Student: The target is the UPF0102 protein DRH89_03790 from Candidatus Cloacimonadota, and the binder is a nanobody.

Target sequence: MINNIKRIGTEGEKKAKDFLISNNYKIIKTNFHSPYGEIDIIAQDGEILVFIEVKTRSSDLDSALNSISISKRKKISKTASYFLSKNDAFYDVFTRFDVIIILNSRTHTSLKHIKEAFVPTF

Starting nanobody: DVQLQASGGGSVQAGGSLRLSCVASQNIKIFSNVGWYRQVPGSQRERVALIIDIFPSYAGSVEGRFTISRDNAKNSIYLQMNNLKPEDSAVYYCRARNRRSYWGQGTQVTVSS

Predicted complex (target, then binder):
């Protein structure tokens, strides 16, 4: 059902958030929406503002889903620039775009954090 | 190295308008963050208006009155300042940033009563 799919995605995003906190990231915003798209997690890694896409894989999907499409990169990049333009605290910071992959198998869950997975795309 | 030349400052009465220009010596498109800051003596420089990639970003005190634009073909950044107030009096600096910041010289804006 649609609610189960949202719950699985929300659980993956919670795991990604907890991982970031345990690695001394400061969570700024989750599930940020703009007219241009959305960003799953916005967090600080020291002085760098990081925009994070969370992907959850199942055993039914192959590894080809690890990459972010050009269309998705454009949406994330535009949404990030929008966020920066509207925030007095972040209008002049350095940024990075990361991907966190949550792999849910039958026996365990694992996490892969890909730092600087792509550069801003417009 | 990038050279920035700011111009268009001057004296106006409150309610008046000014247009600031900043011309870059290189293709300004390579800078993801361009715009204007201002400073009164004894204070820190403060953001006035920036373009971050494709989105403008304004200080709350100028939003709705000031409009920033860029013209990549002319390597220029502009600030249209309408409905000027005495508190807008300052030296205005243009800036272009990638990994480094490049600053223009200041241009004085003075708004009287």
């Amino acid at each position: 059902m649609i609610n189960n799919i949202k719950r699985i995605g929300t659980e993956g995003e919670k795991k990604a958030k907890d991982f970031l906190i345990s690695n001394n990231y400061k969570i700024i915003k989750t599930n940020f929406h703009s007219p241009y798209g959305e960003i799953d997690i916005i967090a600080q890694d020291g002085e760098i503002l990081v925009f994070i896409e969370v992907k959850t894989r199942s055993s039914d999907l192959d590894s080809a889903l690890n990459s972010i499409s050009i269309s998705k990169r454009k949406k994330i990049s535009k949404t990030a620039s929008y966020f920066l333009s509207k925030n007095d605290a972040f209008y002049d910071v350095f940024t990075r775009f990361d991907v966190i992959i949550i792999l849910n198998s039958r026996t365990h869950t694992s996490l892969k954090h890909i730092k600087e997975a792509f550069v801003p795309t417009f | 190295d990038v050279q920035l030349q700011a111009s268009g400052g001057g004296s106006v009465q409150a309610g008046g308008s000014l247009r600031l220009s900043c011309v870059a010596s290189q293709n300004i498109k390579i800078f993801s963050n361009v715009g204007w800051y201002r400073q009164v003596p004894g204070s820190q420089r403060e953001r006035v208006a920036l373009i971050i990639d494709i989105f403008p970003s304004y200080a709350g005190s100028v939003e709705g009155r000031f409009t920033i634009s860029r013209d990549n073909a002319k390597n220029s950044i502009y600030l249209q300042m309408n409905n000027l107030k005495p508190e807008d009096s300052a030296v205005y600096y243009c800036r272009a940033r990638n990994r480094r910041s490049y600053w223009g010289q200041g241009t004085q804006v003075t708004v009287s009563s």

How does this design sit on the target?

Tutor: The structures and outcomes here are all computed, and none has been checked by experiment. The nanobody lays CDR2 along a target helix. Its I52, D53, I54, F55 and S57 cover the target's K78, S81, Y82, L84 and S85, and reach Y36 and F122 nearby. In the target loop after that helix, Y91 meets the binder's N33, R47 and L50, and D88 forms a salt bridge with that same arginine. From CDR3, R95 and R97 both pair with the target's D92.

Student: What does L50Q do in CDR2?

Tutor: It is expected to reduce affinity. Leucine rests against the target's Y91, and glutamine keeps that contact while adding a hydrogen bond to the Y91 backbone. However, the binder's R97 loses its bond to the backbone of target D92. The new bond may not repay that loss and the cost of taking an amide out of water. The starting design remains the current lead.

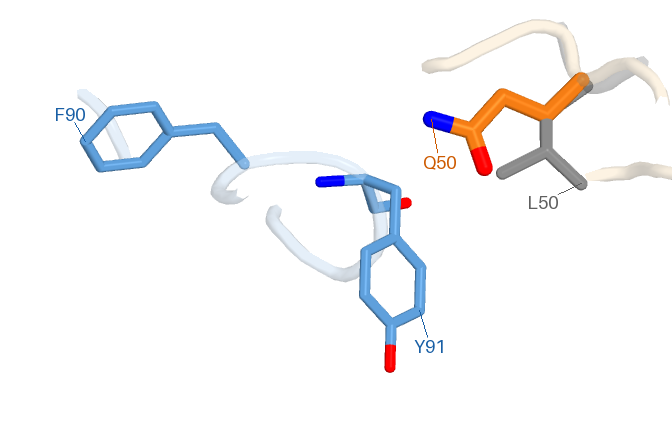
L50Q beside target F90 and Y91, with the old binder laid onto the new pose, the old side chain gray, the new one orange and target residues blue. Each close-up shows one of several predicted models, with close polar atoms joined by dashes; a bond that most other predictions lack is treated as absent in the text.

Student: How about S57V, further along CDR2?

Tutor: That is expected to hurt badly. Serine sits against the target's S85 and hydrogen-bonds to its backbone. With valine, the nanobody has no reliably predicted placement. Valine's branched, nonpolar side chain cannot make that bond, which may be the trouble.

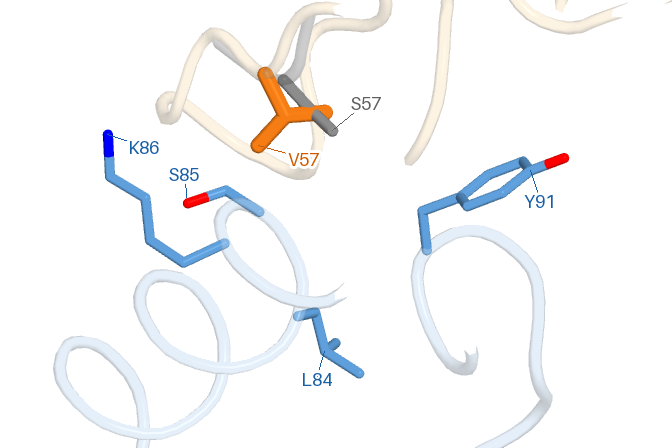
S57V laid onto the earlier design's pose, near target L84, S85 and Y91.

Student: And R97S in CDR3?

Tutor: Affinity is expected to be sharply reduced. Arginine gives the target's D92 both a salt bridge and a backbone hydrogen bond, and it leans on F94 in the same loop. The variant yields no trustworthy complex, presumably because serine has neither the charge nor the reach for these jobs.

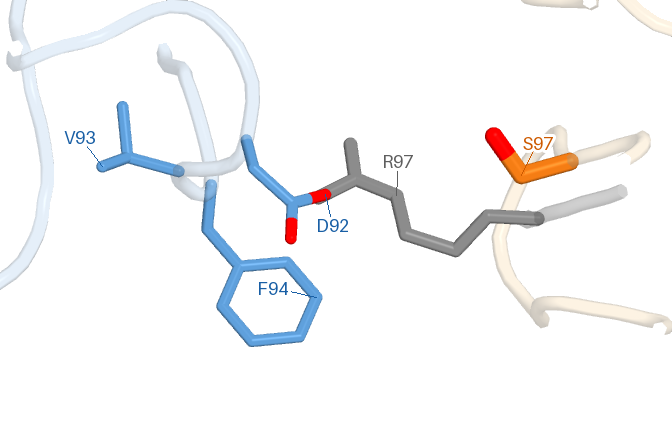
R97S with the target's D92, V93 and F94.

Student: What happens with S57G?

Tutor: It is expected to hurt a great deal, and how this variant would dock is unclear. Glycine removes the hydroxyl that bonds to the backbone of target S85, and it may loosen CDR2. Since shrinking the side chain also fares poorly, crowding alone is unlikely to explain this position's sensitivity.

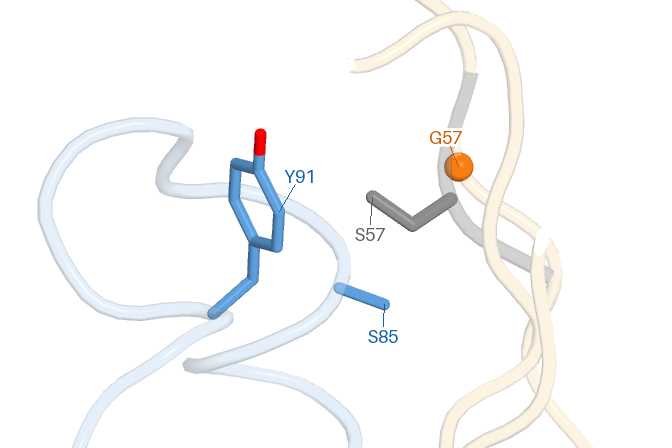
S57G next to target S85 and Y91.

Student: What about N33Y in CDR1?

Tutor: This mutation is expected to reduce affinity. Asparagine hydrogen-bonds to the backbone of target Y91, whereas tyrosine only grazes the target's L84, Y91 and T95. The binder's R97 also comes away from target F94. The ring seems to give up a well-placed bond without finding a snug fit.

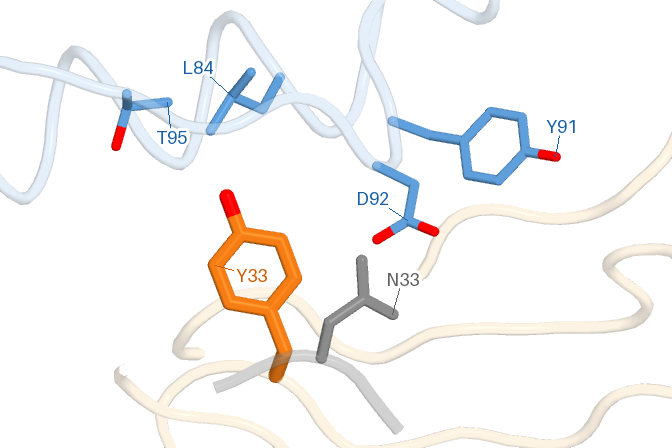
N33Y among target L84, Y91, D92 and T95.

Student: Does D53E in CDR2 change anything?

Tutor: Yes, it is expected to enhance affinity. Aspartate touches the target's S81 and F122 and hydrogen-bonds to S81. Glutamate keeps both contacts without that bond, while the backbones of binder I52 and I54 gain hydrogen bonds to S81. The charge is unchanged, so the extra length may be what frees the serine to meet the CDR2 backbone. This variant becomes the current lead.

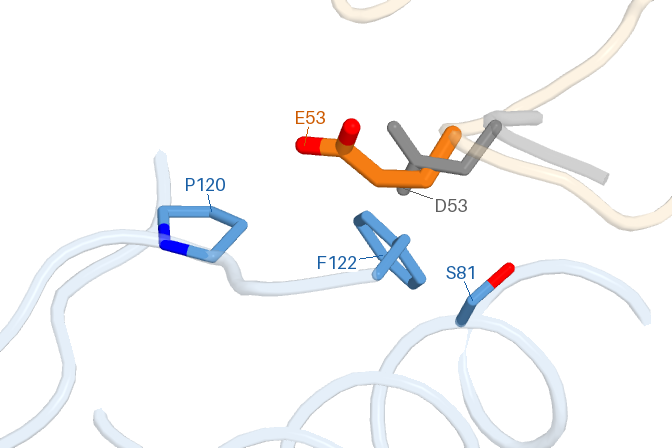
D53E with target S81, P120 and F122.

Student: On that background, what does F55Y/N98R do?

Tutor: The pair is expected to hurt severely. In the current lead, F55 nestles among the target's Y36, K78, S81 and Y82, while N98 in CDR3 just brushes target F94. The variant has no dependable binding arrangement. An added hydroxyl could suit the phenylalanine's site poorly, or another arginine could disturb CDR3, but the two effects cannot be separated.

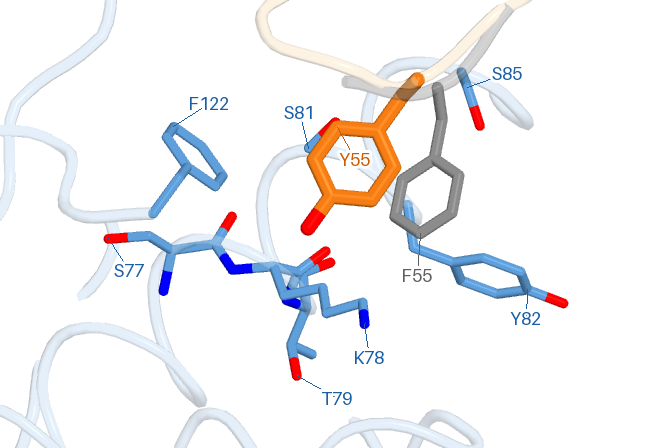
F55Y laid onto the earlier design's pose, by target K78, S81 and Y82.

Student: And I54V/F55W, side by side in CDR2?

Tutor: Together they are expected to reduce affinity greatly. The binder's I54 lies against target K78 and F122, and both I54 and F55 bond through their backbones to target S81. No convincing complex emerges after the change. Valine shortens one hydrophobic side chain and tryptophan enlarges the next, so either might spoil the fit along the helix.

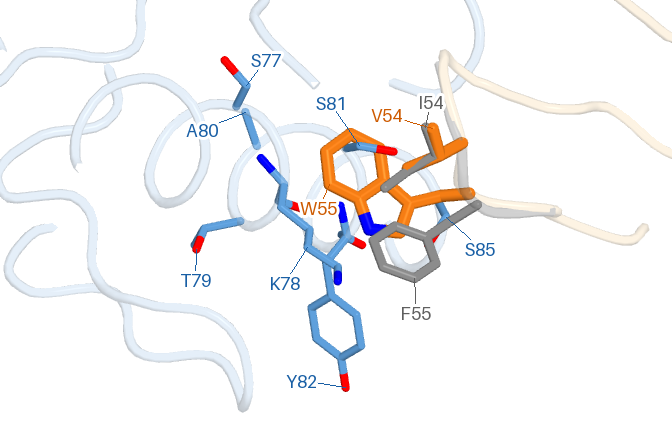
I54V/F55W laid onto the earlier design's pose, facing target K78, S81, Y82 and S85.

Student: How does S57F fare?

Tutor: It is expected to hurt considerably, leaving the nanobody's position uncertain. Phenylalanine offers more surface than serine, but like valine and glycine it has no side-chain group to bond with the backbone of target S85. That shared gap is a plausible explanation.

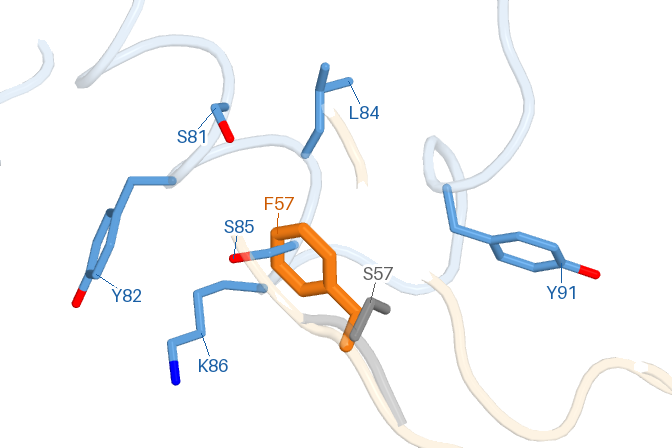
S57F laid onto the earlier design's pose, near target L84, S85, K86 and Y91.

Student: What about R97Q?

Tutor: Glutamine is expected to reduce affinity steeply. In the current lead, R97 pairs with the target's D92, bonds to the backbones of D92 and V93, and rests on F94. The variant cannot be placed with any assurance. Glutamine is longer than serine and can donate hydrogen bonds, so this site probably needs arginine's charge, its full reach, or both.

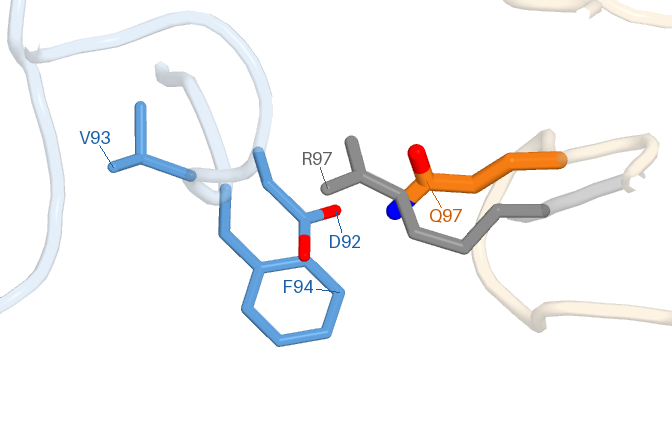
R97Q opposite target D92, V93 and F94.

Student: What does F55L do?

Tutor: It is expected to hurt a lot. The residue leaves the site formed by target Y36, K78, S81 and Y82 and meets the target's L84, F97 and F122 instead, suggesting a shifted pose. Hydrogen bonds disappear too: from binder positions 54 and 55 to target S81, from binder S57 to target S85, and from binder R97 to target V93. Leucine is still hydrophobic, so phenylalanine's flat ring may be what holds the interface in register.

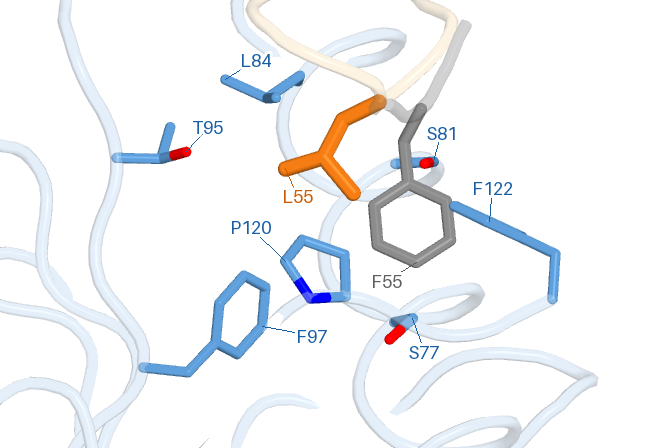
F55L with the old binder laid onto the new pose, near target L84, F97 and F122.

Student: And S57H?

Tutor: This one is expected to help. Histidine preserves serine's contact with target S85 and the hydrogen bond to its backbone, and it also reaches the target's D88 and Y91. It seems to combine a ring's packing surface with the polar group that valine, glycine and phenylalanine lack. The current lead now carries D53E/S57H.

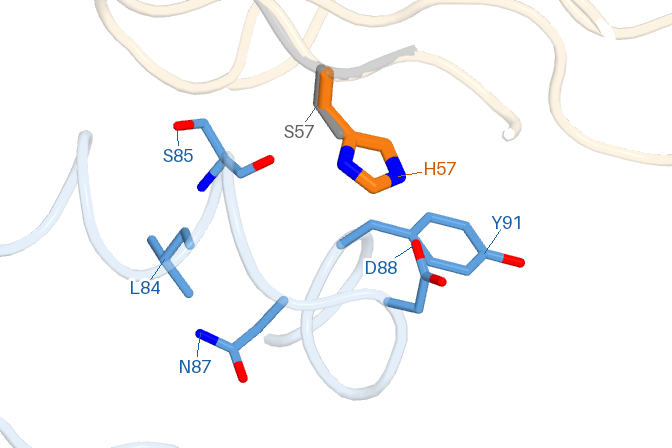
S57H with target S85, D88 and Y91.

Student: What happens next door, with P56G?

Tutor: Affinity is expected to be greatly reduced. Proline and glycine both merely skim target S85, so their own contacts don't explain it. The binder's H57 trades its bond to the S85 backbone for one to target D88, and binder R97 gains packing against target D92. Proline restricts the backbone, and it may be needed to aim its neighbors.

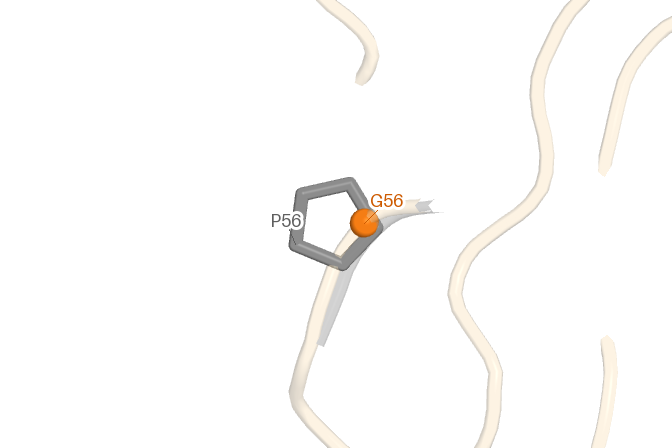
P56G, with no target residue close enough to be drawn.

Student: How about F55W/N98Y?

Tutor: That combination is expected to hurt heavily. It replaces the ring seated by target Y36 and Y82, along with an asparagine that hardly reaches target F94, and no credible docking results. Both variants containing F55W fare poorly, which casts suspicion on tryptophan's bulk, though neither tests it alone.

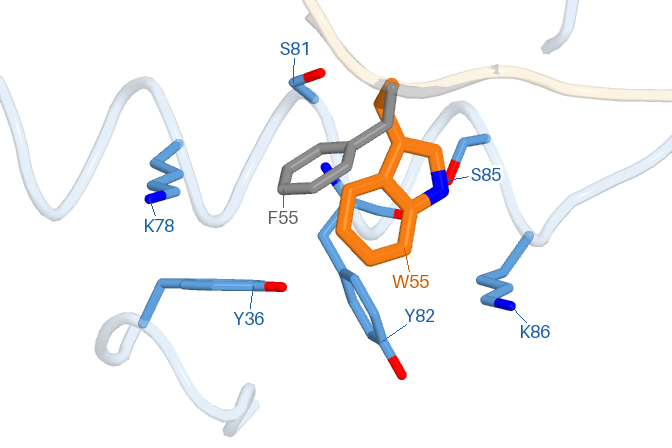
F55W laid onto the earlier design's pose, among target Y36, K78, S81 and Y82.

Student: What does N33S do?

Tutor: It is expected to reduce affinity substantially. The hydrogen bond to the backbone of target Y91 is gone, and serine makes no lasting contact, although binder R97 gains packing on target D92. Taken with the tyrosine variant, this suggests that asparagine has the length and geometry to reach that backbone.

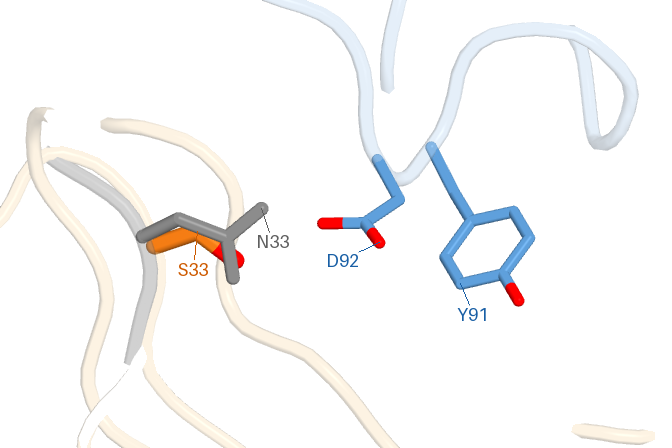
N33S near target Y91 and D92.

Student: And I54N/H57Y?

Tutor: These mutations are expected to hurt greatly, with no settled pose to inspect. Asparagine puts a polar group where isoleucine meets target K78 and F122. Tyrosine carries its hydroxyl farther out than histidine's nitrogens and might miss the backbone of target S85. Either change, or both, could be responsible.

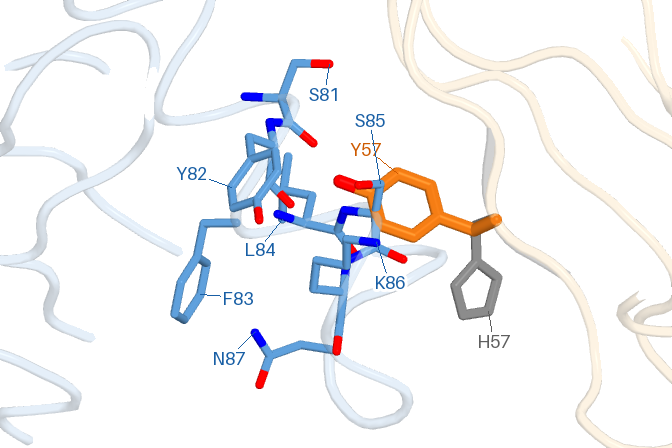
H57Y laid onto the earlier design's pose, beside target L84, S85 and N87.

Student: What about E53F/N98G?

Tutor: The pair is expected to enhance affinity. In the current lead, E53 touches the target's P120 and F122. Phenylalanine keeps those and adds target S81 and L84, spanning a largely nonpolar patch that should suit a ring better than a carboxylate. Glycine, like the asparagine before it, only grazes target F94. The contacts point toward E53F, but N98G could contribute by changing the flexibility of CDR3. Both join H57 in the current lead.

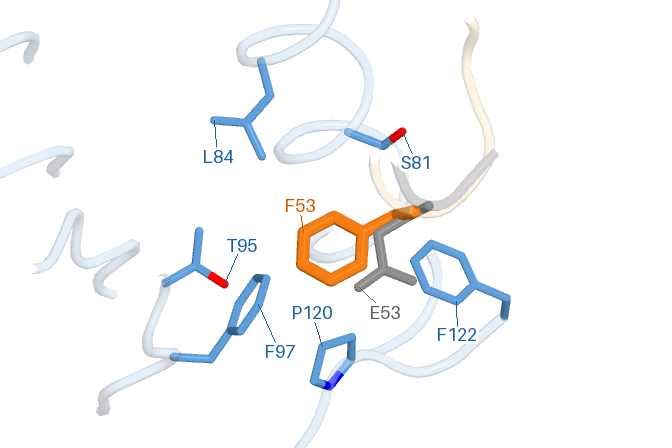
E53F with target S81, L84, P120 and F122.

Student: What does F53D/H57S do, restoring two starting residues?

Tutor: It is expected to reduce affinity by a wide margin. Binder position 53 loses target L84 and P120, and position 57 loses target D88 and Y91. The backbones of binder I52 and I54 no longer bond to target S81, and I54 parts from target F122. Some new packing by binder I52 and R97 apparently cannot compensate. This supports F53 and H57 jointly, and both stay.

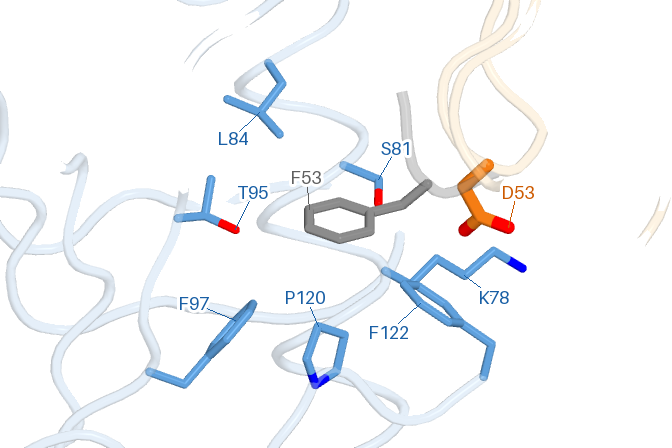
F53D near target S81, L84, P120 and F122.

Student: Which design comes out best overall?

Tutor: The one carrying D53F/S57H/N98G relative to the start. Together these mutations are expected to enhance affinity greatly, and the interface is predicted with confidence.

Final nanobody: DVQLQASGGGSVQAGGSLRLSCVASQNIKIFSNVGWYRQVPGSQRERVALIIFIFPHYAGSVEGRFTISRDNAKNSIYLQMNNLKPEDSAVYYCRARGRRSYWGQGTQVTVSS

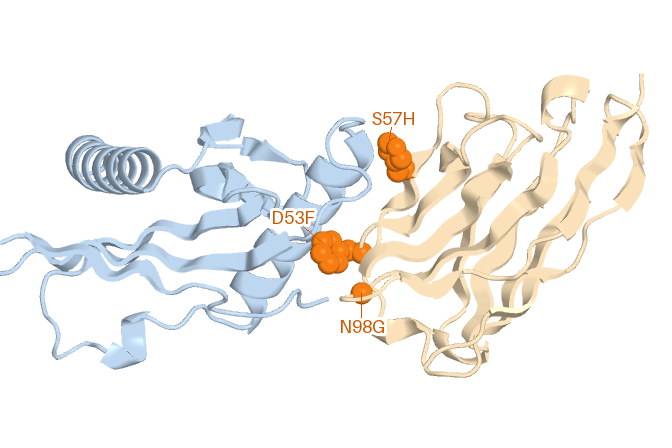
The whole final complex, with the target pale blue, the binder pale orange and the side chains that differ from the start as orange spheres.

Student: So what does this target want from a binder?

Tutor: The predictions favor a mostly hydrophobic CDR2 whose backbone, at positions 52, 54 and 55, hydrogen-bonds to the target's S81. They favor phenylalanine at 55 against target Y36, K78 and Y82, followed by proline at 56. At 53, glutamate is preferred to aspartate, and phenylalanine, seen only alongside G98, does better still by target L84, P120 and F122. Position 57 appears to need a side chain that bonds to the backbone of target S85, with histidine adding useful packing.

Along the target's loop, the favored residues are polar: asparagine at binder position 33 for the Y91 backbone, and arginine at 97 for D92, V93 and F94. Position 50 is the exception, where leucine is preferred to glutamine against target Y91. The binder's R47 and R95 supply salt bridges, though no variant tests them.

The predictions argue against replacing R97 with a neutral residue, resizing N33, swapping F55 for leucine, putting glycine at 56, or removing the hydrogen-bonding group at 57. Larger rings at 55 and replacements for I54 also look unfavorable, but that evidence comes only from paired mutations.